Designing a minibinder against an Acidobacteriota FMN-binding protein

The surface covered on this FMN-binding protein from an Acidobacteriota bacterium is a stretch of beta strands with neighbouring loops and helices. The 64-residue binder meets it with its first and third helices. Every structure and binding outcome here comes from computation rather than experiment.

Target sequence: MLFWLLMLNGNRDFYSHDEAMLNLFPQHTQKTLVWGHWDQVPVTLKRQLEADPELRDARLEGEFEVYAVSKEHQFLGWTVLTEEFGKHQPMTIMVAIRPDYSVSGALLVTFRENRGYGIKHPKFQKQFNDKTTNDPIEVGIDIVHVSGSTISSRAMALGVRKALRVVAELNHAGYP

Starting binder: MESFEEFFGKFGLLLEQFSPEDVEEMRERLKKKYEEKGLNRSQLMVELYDLIEEFKKRQERRRR

Binder helix 1 lies against target Pro42 and His172, while helix 3 crosses the strands around target Thr32, Phe75 and Trp78. All mutations are in the binder, and each variant is compared with the reference, the best design so far.

1. Modelling p.Leu14Gln, p.Met45Gln, p.Glu53Met and p.Lys56Met suggests much poorer binding. No reliable complex emerges. In the reference, binder Met45 rests on target Phe75 and Trp78, while Glu53 and Lys56 hydrogen-bond to the target strand spanning Thr32 to Val34. Swapping polar and greasy side chains plausibly mismatches both patches.

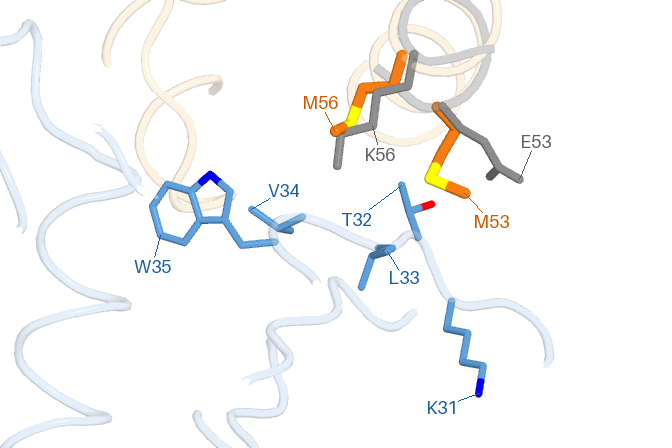
p.Lys56Met and p.Glu53Met, overlaid on the earlier pose near target Thr32 to Val34, with old side chains gray, new ones orange and target residues blue. Each close-up shows one of several predicted models, with close polar atoms joined by dashes; some don't hold up in repeat predictions, and the text doesn't count them.

2. The predicted affinity of the p.Leu13Phe, p.Leu14Val, p.Ser42Thr and p.Gln43Arg variant comes out far behind. Its placement is uncertain. Binder Leu13 normally nestles against target Pro42, Leu45 and Glu169, and binder Ser42 hydrogen-bonds to the target's Phe75 backbone. Extra bulk could disturb either.

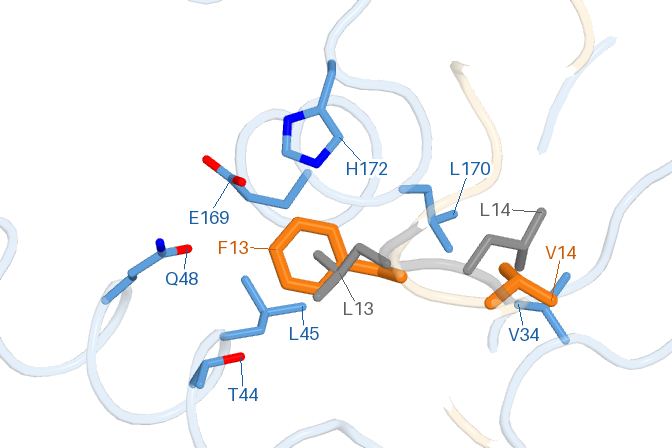
p.Leu13Phe and p.Leu14Val near target Val34, Leu45 and Glu169.

3. With p.Gly12Asp, p.Gln43Lys, p.Met45Phe and p.Glu53Asn in place, predicted binding is worse. Binder Phe45 keeps methionine's aromatic partners, and Asn53 still bonds to target Thr32. Helix 1 looks the likelier problem: Leu13 leaves target Leu45 and Glu169, and Lys10 loses its backbone bond to target His172.

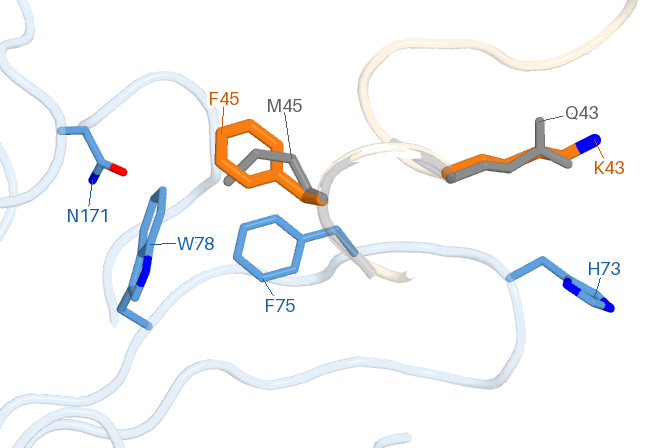
p.Met45Phe and p.Gln43Lys near target His73, Phe75 and Trp78.

4. Swap in p.Phe11Leu, p.Glu16Gly, p.Arg41Glu and p.Asp50Leu, and the binder is expected to be weaker. Glycine has no side chain to replace Glu16's packing on target Pro42, and leucine cannot make Asp50's hydrogen bond to target Gln30. Other contacts fade too, so the cost may be cumulative.

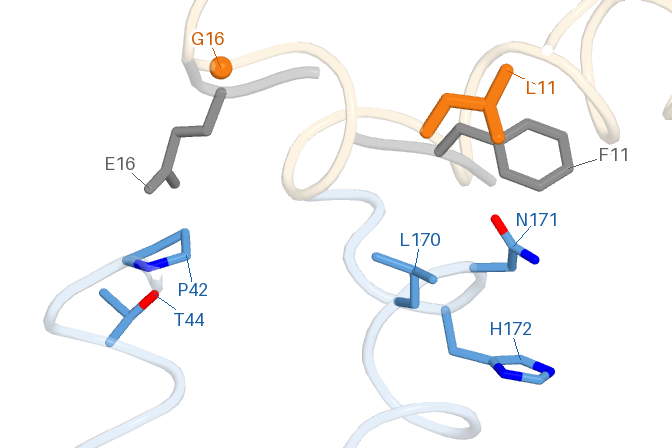
p.Phe11Leu and p.Glu16Gly near target Pro42 and Asn171.

5. Relative to the reference, p.Lys10Ile, p.Phe11Glu and p.Tyr49Phe give a much poorer predicted binder. It finds no dependable pose. Binder Tyr49 sits against target Thr32, Ala68 and Phe75 and hydrogen-bonds to Trp78. Phenylalanine lacks the hydroxyl for that bond, although the helix 1 mutations may also hurt.

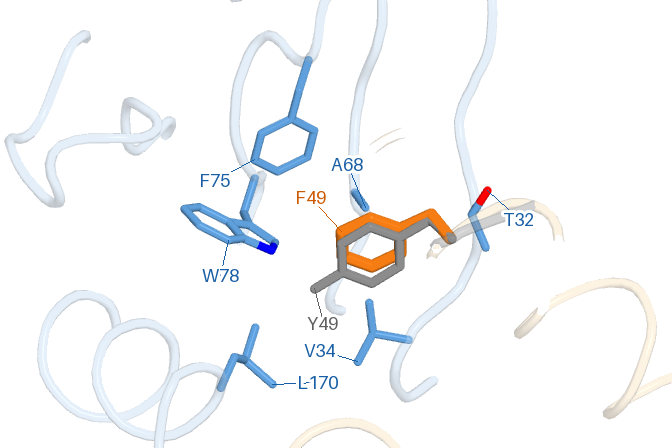
p.Tyr49Phe, overlaid on the earlier pose near target Thr32, Phe75 and Trp78.

6. Against the reference, p.Gly12Lys is predicted to leave the binder better. The contacts don't explain why: Lys12 has no lasting target partner, and the backbone bonds from binder positions 10 and 12 to target His172 disappear. Lysine suits a helix better than glycine, so it may steady helix 1. This becomes the reference.

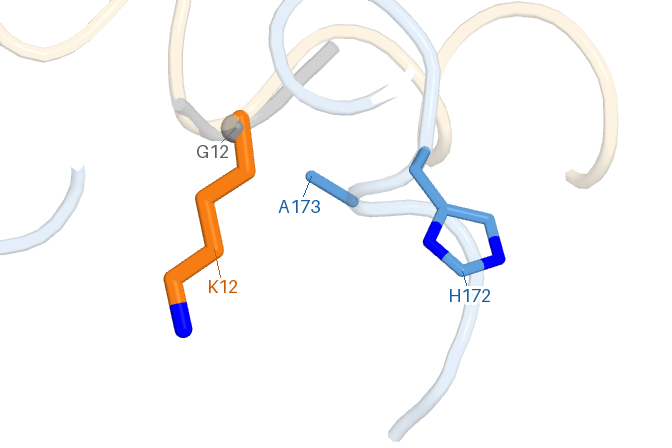
p.Gly12Lys near target His172 and Ala173.

7. Modelling p.Leu13Met, p.Tyr49Leu and p.Lys56Met points to far poorer binding. The complex is left unresolved. Binder position 49 loses its ring and hydroxyl, position 56 can no longer donate side-chain hydrogen bonds, and the leucine against target Pro42 changes shape. Any of these could be responsible.

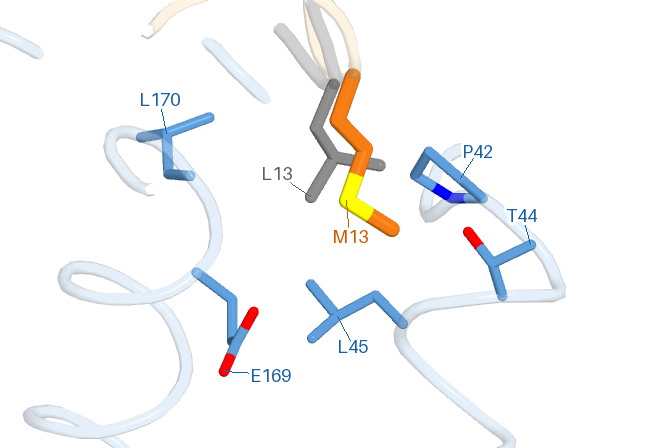
p.Leu13Met, overlaid on the earlier pose near target Pro42, Leu45 and Glu169.

8. The computed affinity of the p.Gly9Ile, p.Lys10Glu and p.Ser42Tyr variant falls well behind. No convincing pose appears. Binder positions 9 and 10 contribute little direct contact, which casts suspicion on Tyr42: its ring probably cannot fit where serine reaches the target's Phe75 backbone.

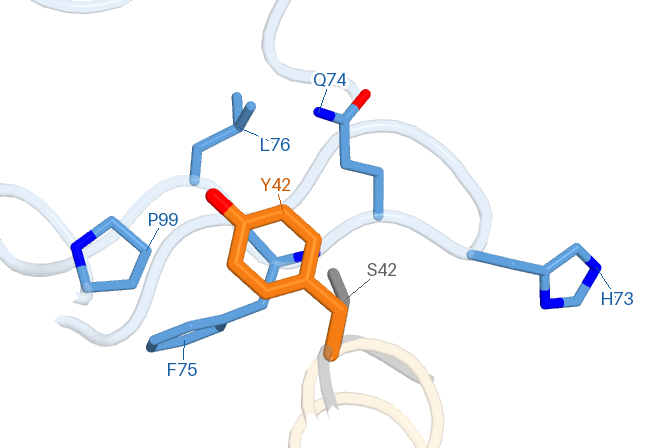
p.Ser42Tyr, overlaid on the earlier pose near target His73 to Leu76.

9. With p.Phe11Ser, p.Val46Met and p.Glu53Leu in place, the target is engaged much less well in the model. The binder has no clear placement. Its compact Val46 fits against target His73, Gln74 and Phe75, where methionine may be too long. Serine also removes the ring resting on target Asn171.

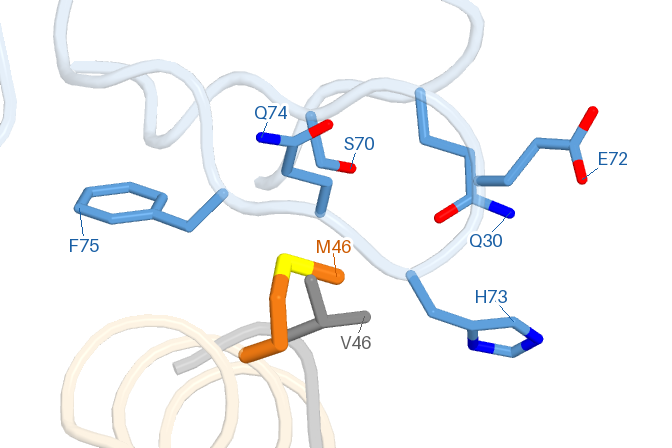
p.Val46Met near target His73, Gln74 and Phe75.

10. Swap in p.Phe11Val, p.Lys12Trp and p.Ser42Leu, and the binder ends up far weaker by prediction. Its pose is again unreliable. Leucine cannot supply serine's hydrogen bond to target Phe75, though the loss of binder Phe11 and Lys12 clouds the attribution.

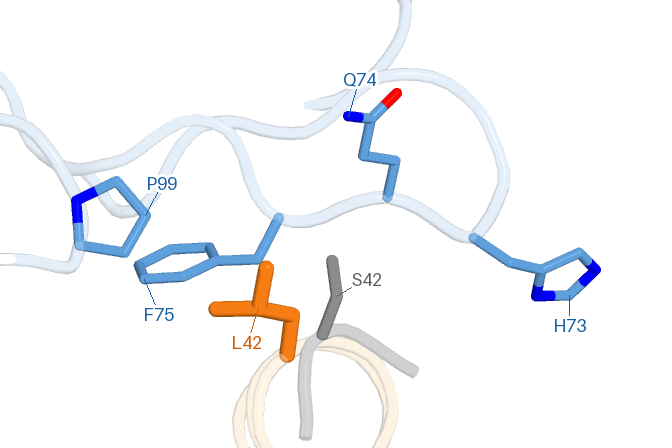
p.Ser42Leu near target Gln74, Phe75 and Pro99.

11. Relative to the reference, p.Lys10Leu, p.Lys12Gln, p.Arg41Lys and p.Glu53Ser make a poorer predicted binder. Binder Leu10 now rests on target Gly174, and the other three positions remain marginal or out of contact. The contacts offer no clear cause.

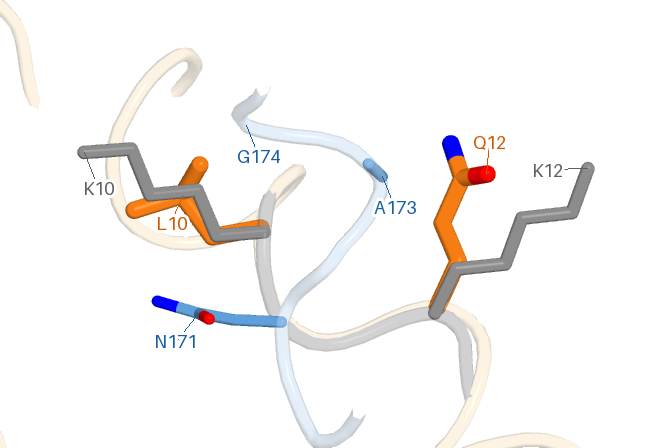
p.Lys10Leu and p.Lys12Gln near target Asn171, Ala173 and Gly174.

12. Against the reference, p.Gly9Tyr, p.Met45Val and p.Asp50Ser are predicted to leave the binder much poorer. Binder Val45 still meets target Phe75 but no longer Trp78, suggesting it is too short. Ser50 drops the bond to target Gln30, and Tyr9 finds no partner to compensate.

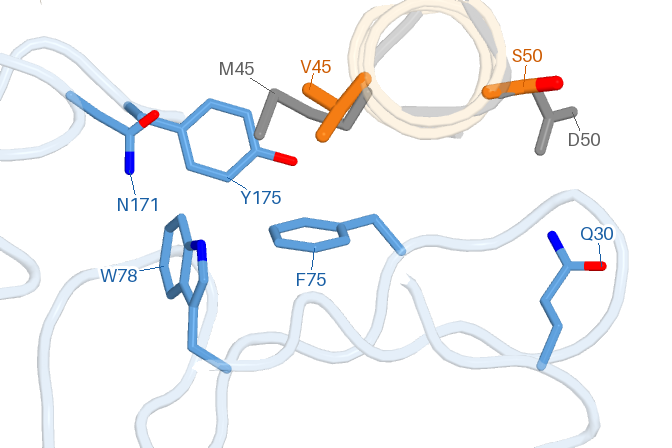
p.Met45Val and p.Asp50Ser near target Gln30, Phe75 and Trp78.

13. Modelling p.Phe11Leu, p.Glu53Gly and p.Lys56Arg suggests better binding. Binder Arg56 keeps lysine's bonds to the target's Leu33 and Val34 backbone, packs against Leu33 and reaches Gln40. Binder Gln17 and Tyr49 gain hydrogen bonds to the same strand, while Asp50 loses its bond to target Gln30. Glycine may let helix 3 settle closer, but no mutation is tested alone. All three carry forward.

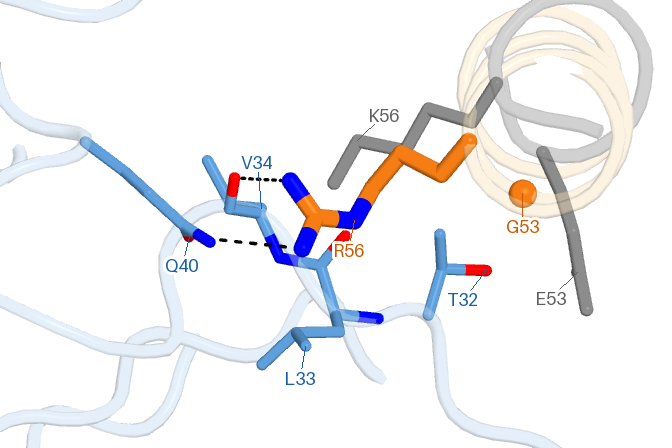
p.Lys56Arg and p.Glu53Gly near target Thr32, Leu33, Val34 and Gln40.

14. The predicted affinity of the p.Lys10Gly, p.Leu11Ile, p.Lys12Gly and p.Arg41Phe variant comes out behind. Binder Gly10, Ile11 and Phe41 gain contacts with target His172, Asn171 and Tyr175 respectively, but binder Leu14 and Gln17 lose theirs with target Leu170 and Val34. Two added glycines may loosen helix 1.

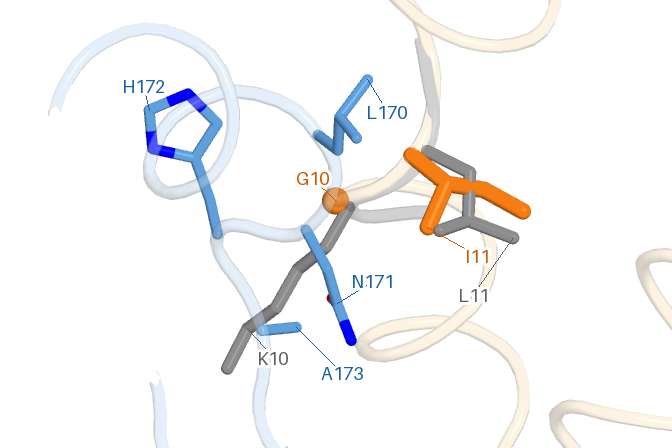
p.Lys10Gly and p.Leu11Ile near target Leu170 to Ala173.

15. With p.Arg41Ser, p.Ser42Thr and p.Tyr49Phe in place, predicted binding is far worse. No trustworthy complex forms. These changes look conservative at binder positions 42 and 49, yet one adds a methyl beside the target backbone and the other removes the hydroxyl that meets target Trp78.

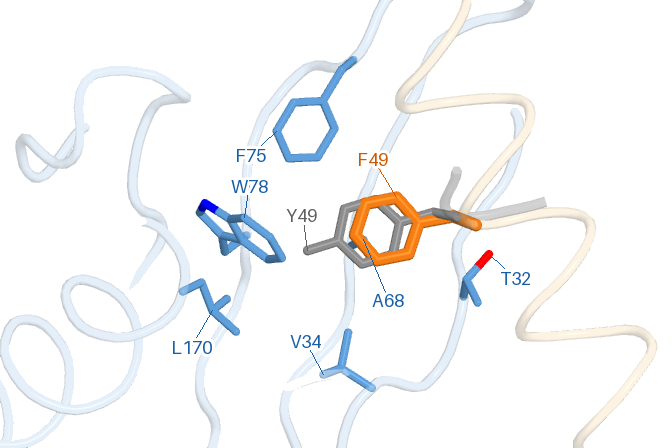
p.Tyr49Phe near target Thr32, Ala68, Phe75 and Trp78.

16. Swap in p.Leu15Tyr, p.Gln43Glu, p.Asp50Lys and p.Arg56Gln, and the binder is expected to be stronger. Binder Gln56 retains only the bond to the target's Leu33 backbone, Glu43 and Lys50 just graze the target, and Tyr15 stays clear. Binder Leu11 settles against target Asn171, but other packing is lost, so the contacts leave the gain unexplained. All four join the reference.

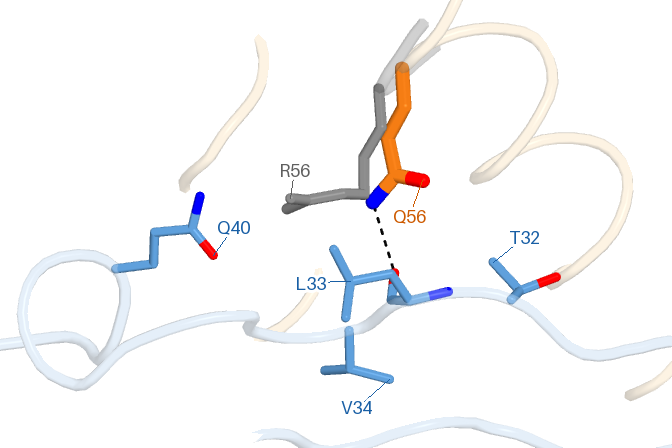
p.Arg56Gln near target Leu33, Val34 and Gln40.

17. Relative to the reference, p.Glu43Lys, p.Val46Asn and p.Gln56Lys make a far poorer predicted binder. It has no settled pose. Lys56 served in earlier references and position 43 is peripheral, so the likeliest culprit is polar Asn46 replacing valine against target Phe75.

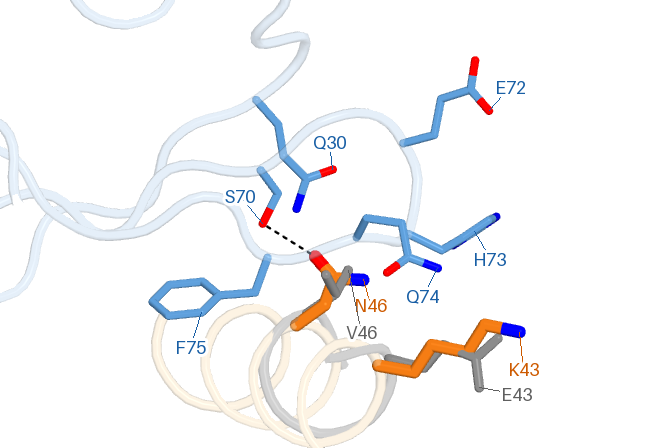
p.Val46Asn and p.Glu43Lys near target His73, Gln74 and Phe75.

Variant 16 is the best overall, with a confidently modelled interface and much better predicted binding than the start.

Final binder: MESFEEFFGKLKLLYEQFSPEDVEEMRERLKKKYEEKGLNRSELMVELYKLIGEFQKRQERRRR

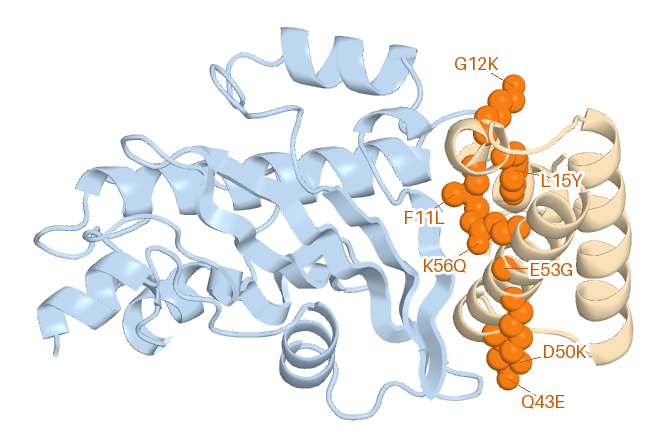
The final complex, with the target pale blue, the binder pale orange and side chains differing from the start as orange spheres.

The predictions favor a helix 3 core of four binder residues: small, polar Ser42 at the target's Phe75 backbone; long, hydrophobic Met45 across Phe75 and Trp78; compact Val46 against His73 to Phe75; and Tyr49, with its ring packed and its hydroxyl at Trp78. Further along, binder Ile52 packs on target Thr32, and position 56 suits a hydrogen-bond donor facing the Leu33 backbone.

On helix 1, they favor Leu13 and Glu16 against target Pro42, Leu11 against target Asn171, and lysine over glycine at binder position 12, the only mutation tested alone.

Avoid replacing binder Leu13, Ser42, Val46 or Tyr49, shortening Met45, or putting methionine at 56. Every such variant fares far worse in the predictions, though always alongside other mutations.